The target was a GGDEF domain-containing protein from a Planctomycetales bacterium: MLGWLRLFARSRVERTLLLDPDEFDAMLARERSRADRAGTRFSVLNLSIPATQLQAADLQSIAEVFHSRRRATDLTGRTQDGRIGIVLPDTSREQAEILAASLRETLGSKEITFSHTITVYPETHQ

The starting binder was an antibody Fv, with heavy and light variable domains: VH: EVQLQESGPGLVKPSETLSLTCTVSGDSSSSNSYNWIRQPPGRALEWMGYIYSSGSTGYSLSLRSRITISRDTSKNQYSLRLSSVTAADTAMYYCALVIYSEEYGVYWGQGTTVTVSS VL: DIVLTQSPSSLSASVGDRVTITCRASESISVKGFDGLHWFQQKPGKAPKLLIYLASNLKSGVPSRFSGSGSGTDFTLTISSLQPEDFATYYCQQVSSDPFTFGQGTKLEIK

Computed backbone of the complex, before any changes:
Amino acid sequence: MLGWLRLFARSRVERTLLLDPDEFDAMLARERSRADRAGTRFSVLNLSIPATQLQAADLQSIAEVFHSRRRATDLTGRTQDGRIGIVLPDTSREQAEILAASLRETLGSKEITFSHTITVYPETHQ
Amino acid sequence: EVQLQESGPGLVKPSETLSLTCTVSGDSSSSNSYNWIRQPPGRALEWMGYIYSSGSTGYSLSLRSRITISRDTSKNQYSLRLSSVTAADTAMYYCALVIYSEEYGVYWGQGTTVTVSS
Amino acid sequence: DIVLTQSPSSLSASVGDRVTITCRASESISVKGFDGLHWFQQKPGKAPKLLIYLASNLKSGVPSRFSGSGSGTDFTLTISSLQPEDFATYYCQQVSSDPFTFGQGTKLEIK
């Protein structure tokens, strides 16, 4: 299996589906600045997918699910620690948890599992 | 198997603080929230608030000035405090576990009745 | 707060009937390609039980005669062939926006 670079060679659109870790960090920094200026919040959904499921066919299935499920404003990339990050503008923790549940249903039908965490910016207690 | 049990006084005097505990067993999920929901006699369910596994809380607007939800993870216990109660707070009180890390699920305790009366 | 209005407030039906219960939200609860709308069944003296999550997903262990549909502001719970054990009160709940409000309930009586 040739890894996720070959996954993105299928099309120019698919090549941009997952930002590399440096691009993802830069985008995350821009989203923090935008949220600060607008007084809004966003969530980041972080997925950990077992390495045994990262073969080329599985990566292609995962990328297709992410593409079909995310909105135009949602951004996806790899994190520095090898997870997949999804930035969700104007999205609460509960809304992000529901998205994770929906992704789990879709990926589970393809026999792909993951664990996840959610972070919220800015962090607040209510 | 997840099991939730509410406990606390069944009778609370007006103006005092209602205090309930939810004791949980069998929850091994890493992404979850514990919710308090009440149901006045013959009326609809009312969501009161939650606490996430991270410790973050959220409360319904109508109760926000009077409610605190907290946890003691060493005892698998979650607590509800509702101050300055009136007869309008008489209800069945449920705790409910929402699990996000496997199939989405909502698991309820049996509930405990609280009556606010002199 | 998002208000959920269920219709009807109560109904009577016979075993084998198709039953439809609606839930209308005061504003759209569609966020990021999903609708955070759940359906619960509550039998007398019992805690509620989750039937449908995210508008249309049947919770495992729930009979397939139950189904959910709709999006945005208009949602429907359908029981395709009513059974005696379906006598209960049904609630919708939205979890797309704090506070997570419930509908007022629909009481289903079996003739």

The site centred on a helical stretch of the target from R93 to E105, where hydrophobic I98, L99 and A101 lay between acidic E94 and E97 at one end and E105 at the other. In the starting design, heavy Y52 and Y100 met the E94 end, heavy Y104 and light F34, L54 and V95 covered the middle, and light Y53 hydrogen-bonded to target E105. Numbering runs sequentially along each chain and follows no antibody scheme.

All structures and binding outcomes here were computed, not measured. Each round mutated the best design so far, the template.

Round 1 introduced heavy Y100W/Y104F in CDR-H3, and interaction with the target was predicted to be strongly disfavoured. Heavy Y100 had hydrogen-bonded to target E94 and rested against E94 and E97, while heavy Y104 had covered target I98 and A101. The variant could not be placed reliably. Lost hydroxyls or the bulkier indole may have mattered, but the two mutations could not be separated.

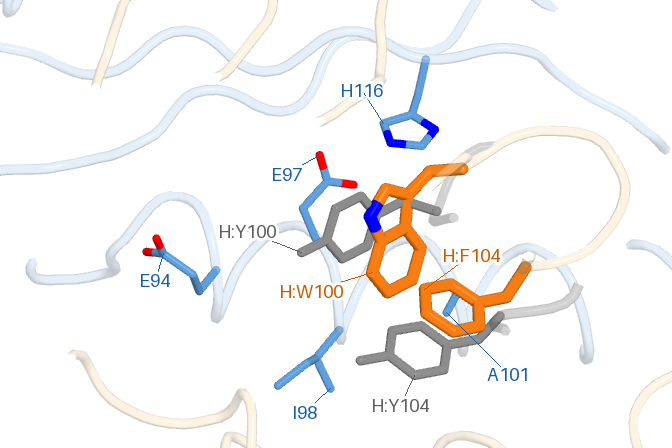
Heavy Y100W/Y104F near target E94, E97, I98 and A101, with old side chains gray, new ones orange and target residues blue. Dashes in these pictures mark polar contacts in a single prediction; a bond that most other predictions lack is treated as absent in the text.

Round 2 tested light L54D in CDR-L2, which came out far behind the template in predicted binding. The leucine had lain against target I98, A101 and S102, and the aspartate variant gave no trustworthy pose. A carboxylate on this largely nonpolar patch would probably shed its water for little in return.

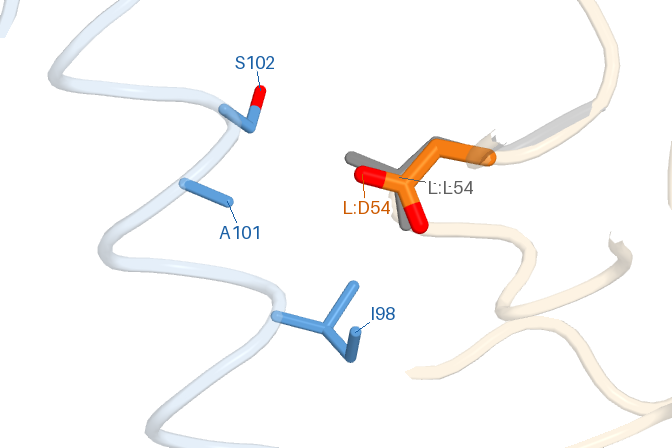
Light L54D, laid onto the template's pose, beside target I98, A101 and S102.

In round 3, light F34S in CDR-L1 yielded a tighter predicted binder and became the template. The phenylalanine had leaned on target I98 and L99, whereas the serine hydrogen-bonded to target S102. Light V31 picked up contact with target I98, although heavy Y52 lost its hydrogen bond to target E94 and light L54 its contact with target S102. A small polar residue may have let this loop settle more comfortably against the helix.

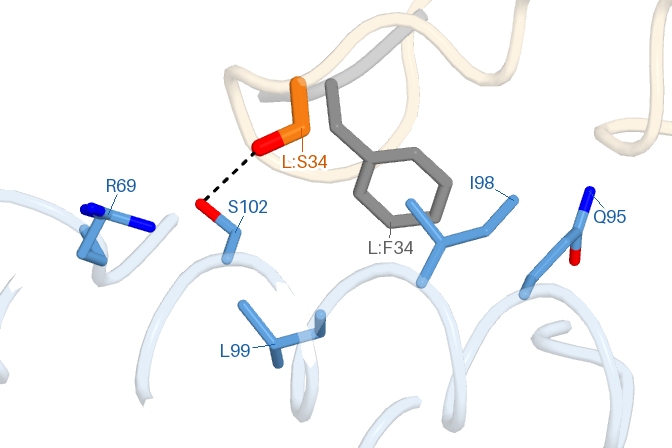
Light F34S with target I98, L99 and S102.

For heavy Y50F in CDR-H2, round 4 predicted essentially no change in affinity, and the template stood. The tyrosine had only grazed target E94, and the phenylalanine packed against it. The hydroxyl seemed dispensable in this background.

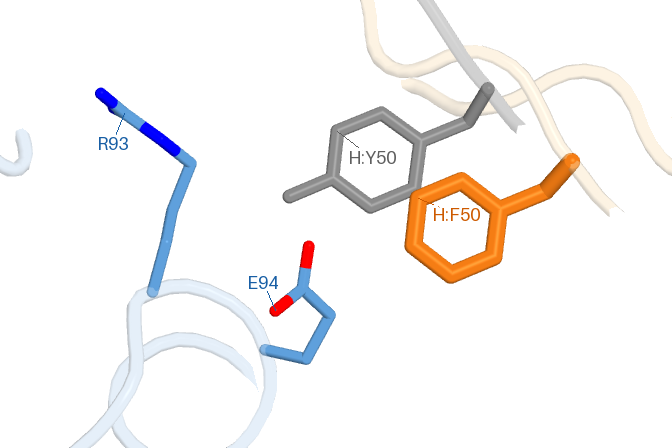
Heavy Y50F beside target R93 and E94.

Relative to the template, light K32D in round 5 made a poorer predicted binder. This CDR-L1 lysine had formed a salt bridge with target D74 and touched L99, though it sat near the like-charged target R71. The aspartate contacted target R71 and L99 and made a backbone hydrogen bond to R69. Light S34 also bonded to target R69, while light D98 came close to target E94. Losing the salt bridge and bringing two acids together plausibly outweighed the gains.

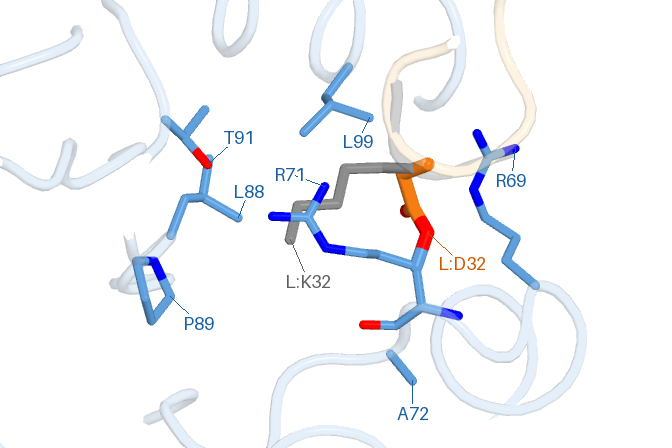
Light K32D among target R69, R71 and L99.

In round 6, heavy Y52W/Y104T pushed predicted binding neither up nor down and was not kept. In CDR-H2, the tryptophan retained the tyrosine's packing on target R93 and E97, added E94, and moved its hydrogen bond from E97 to E94. Heavy 104 only brushed target A101 with either side chain. Elsewhere, hydrogen bonds appeared to target H116 and R69, but light V31 and L54 let go of target I98 and light D98 neared target E94. These effects may have cancelled.

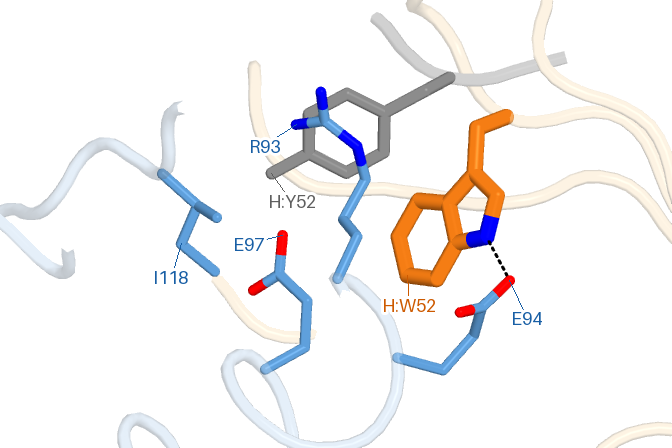
Heavy Y52W with target R93, E94, E97 and I118.

Under heavy S56T in round 7, the modelled interaction was essentially unaffected, so serine stayed. At this CDR-H2 position, serine had scarcely reached target R93 and threonine scarcely reached target T124 and Q126, as one would expect at the rim of a site.

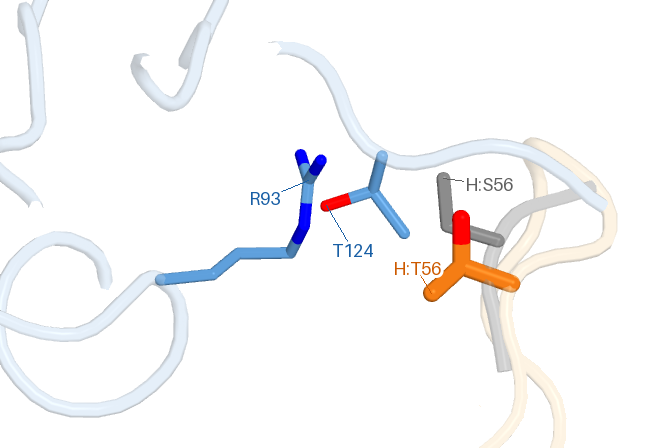
Heavy S56T near target R93 and T124.

Round 8 tested light S34Y, which came out behind the template in predicted affinity. The tyrosine exchanged the hydrogen bond with target S102 for one to the backbone of Q95 and packed against I98 and L99. Heavy Y104 and light L54 regained some packing, but light V31 lost target I98. Both aromatics had now trailed serine, suggesting that a ring here kept light V31 from a better seat.

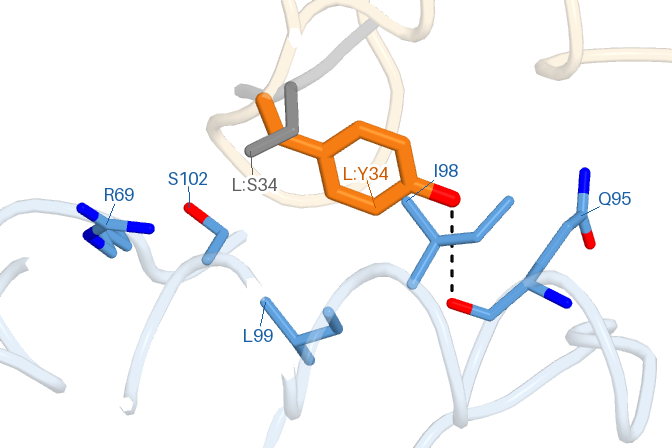
Light S34Y with target Q95, I98, L99 and S102.

In round 9, light S96F in CDR-L3 gave tighter modelled binding and was carried forward alongside light F34S. The serine had offered only a backbone hydrogen bond to target Q95, whereas the ring lay across Q95 and I98, probably burying more of the hydrophobic patch. Light V31 also reached target L99, and heavy S30 and S56 gained hydrogen bonds to the target's H116 backbone and R93, respectively. Light L54 lost contact with target A101.

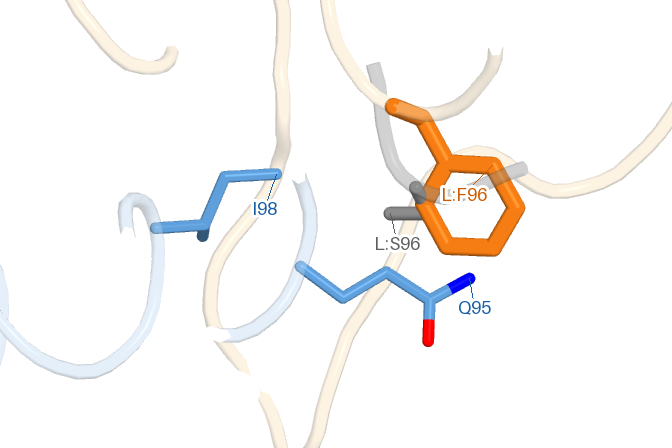
Light S96F beside target Q95 and I98.

For heavy Y50E in round 10, the predicted outcome was a large loss of affinity. In this template the tyrosine hydrogen-bonded to target E94, and with glutamate no dependable pose emerged. Since phenylalanine had been tolerated earlier, losing the ring or facing one acid with another was a likelier cause than losing the hydroxyl.

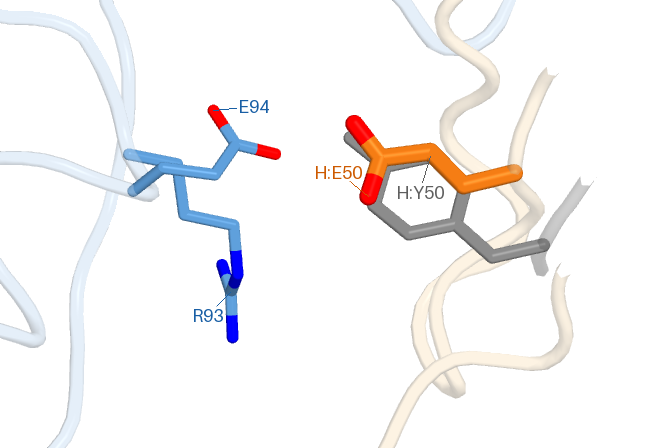
Heavy Y50E beside target R93 and E94.

Compared with the template, light L54V/D98T in round 11 made a better predicted binder, and both mutations were kept. Light L54 had packed against target I98, whereas valine only skimmed I98, A101 and S102. In CDR-L3, light D98 had sat near target E94, which the neutral threonine touched only faintly. Light N57 gained packing on target E105, and light V95 on target I98. Relief of charge repulsion was a reasonable explanation, but neither mutation was tried alone.

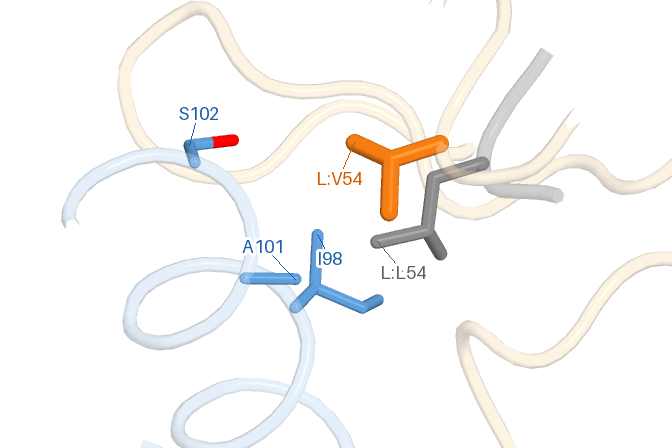
Light L54V with target I98, A101 and S102.

In round 12, heavy Y52E/light F96N pushed predicted binding sharply downward. Heavy Y52 had packed against target R93 and E97 and hydrogen-bonded to E97. The glutamate formed a salt bridge with target R93 but lay close to E94. The asparagine at light 96 replaced packing on target Q95 and I98 with a hydrogen bond to Q95. Light V54 gained target I98, light V31 lost target L99, and heavy E103 approached target E105. The new polar contacts apparently could not repay the combined loss of aromatic packing and the added repulsion.

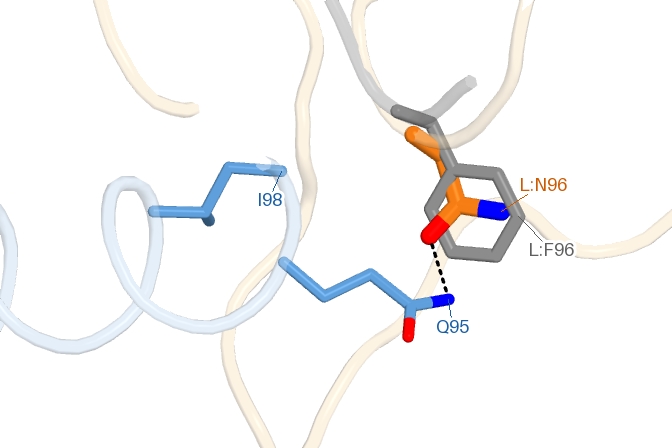
Light F96N beside target Q95 and I98.

With heavy S101F/light S34E in round 13, the computed interaction was strongly disfavoured. Heavy 101, in CDR-H3, remained at the fringe of target R104 and H116. Light E34 kept the hydrogen bond to target S102, packed against L99 and S102, and added a salt bridge with R69. Against that, heavy S31 lost its bond to target E97 and heavy E103 neared target E105. The contacts did not readily explain so large a drop, or show which mutation caused it.

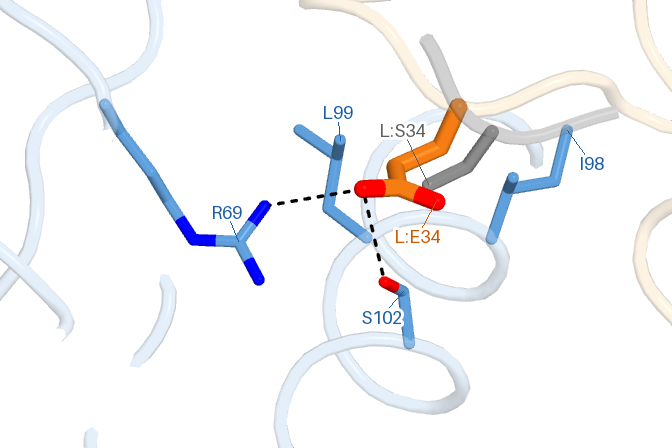
Light S34E with target R69, L99 and S102.

Round 14 tested light F100I in CDR-L3, which came out about level with the template in predicted binding and was not kept. The phenylalanine had rested on target E94, which the isoleucine hardly reached. Light T98 took up packing there, perhaps compensating, while heavy Y104 lost contact with target A101.

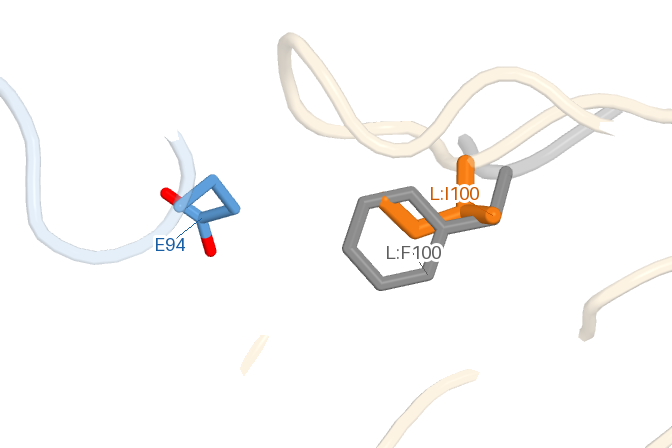
Light F100I beside target E94.

In round 15, heavy Y100D/light Y53R yielded a far looser predicted binder. Heavy Y100 had lain against target E97, and light Y53, a framework residue, had hydrogen-bonded to target E105. The variant's pose was too uncertain to interpret. Aspartate might have been repelled by target E97, and arginine might have fitted poorly despite complementing target E105 in charge, but the pair left this unresolved.

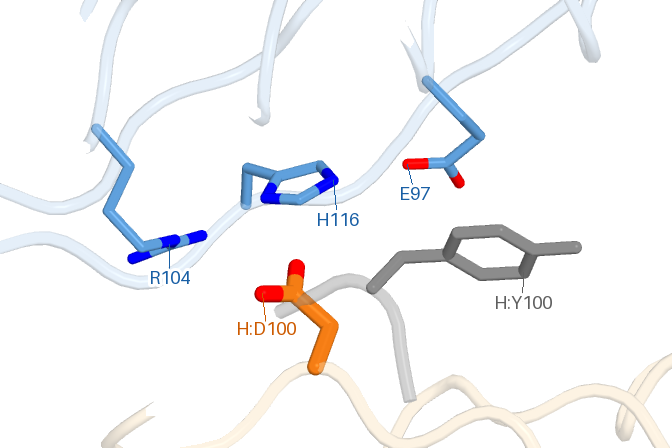
Heavy Y100D, laid onto the template's pose, near target E97, R104 and H116.

The best design was that of round 11, carrying light F34S/L54V/S96F/D98T on an unchanged heavy chain. Its interface was confidently modelled, and its predicted binding was far better than that of the start.

Its sequence was: VH: EVQLQESGPGLVKPSETLSLTCTVSGDSSSSNSYNWIRQPPGRALEWMGYIYSSGSTGYSLSLRSRITISRDTSKNQYSLRLSSVTAADTAMYYCALVIYSEEYGVYWGQGTTVTVSS VL: DIVLTQSPSSLSASVGDRVTITCRASESISVKGSDGLHWFQQKPGKAPKLLIYVASNLKSGVPSRFSGSGSGTDFTLTISSLQPEDFATYYCQQVFSTPFTFGQGTKLEIK

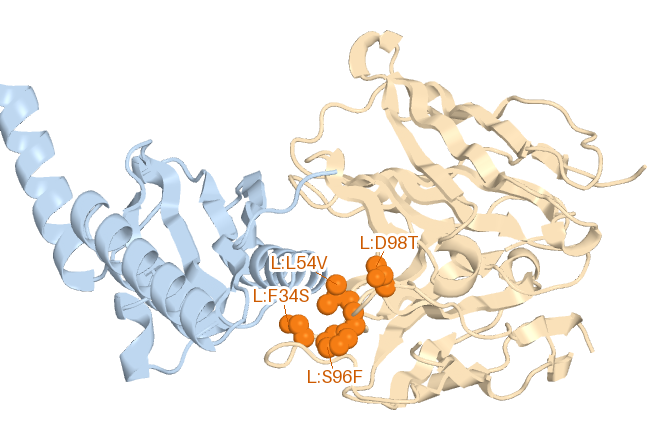
The final complex, with the target pale blue, the binder pale orange and the light F34S/L54V/S96F/D98T side chains as orange spheres.

Overall, the predictions favoured nonpolar cover over target Q95, I98 and L99, supplied by light V31, V95 and a phenylalanine at light 96. Beside that patch they preferred a small polar serine to an aromatic at light 34, facing target S102, and lysine to aspartate at light 32. Light 54 suited an aliphatic side chain, with valine favoured in combination with a neutral threonine at light 98. The acidic ends of the site were met by tyrosines: heavy Y50 at target E94, heavy Y52 and Y100 at target E97, and light Y53 at target E105. Conservative swaps at heavy 50, heavy 56 and light 100 made little difference.

The clearest thing to avoid was added negative charge. Every variant that introduced aspartate or glutamate lost predicted affinity, even when it gained a salt bridge, although only light 32, light 54 and heavy 50 showed this as single mutations.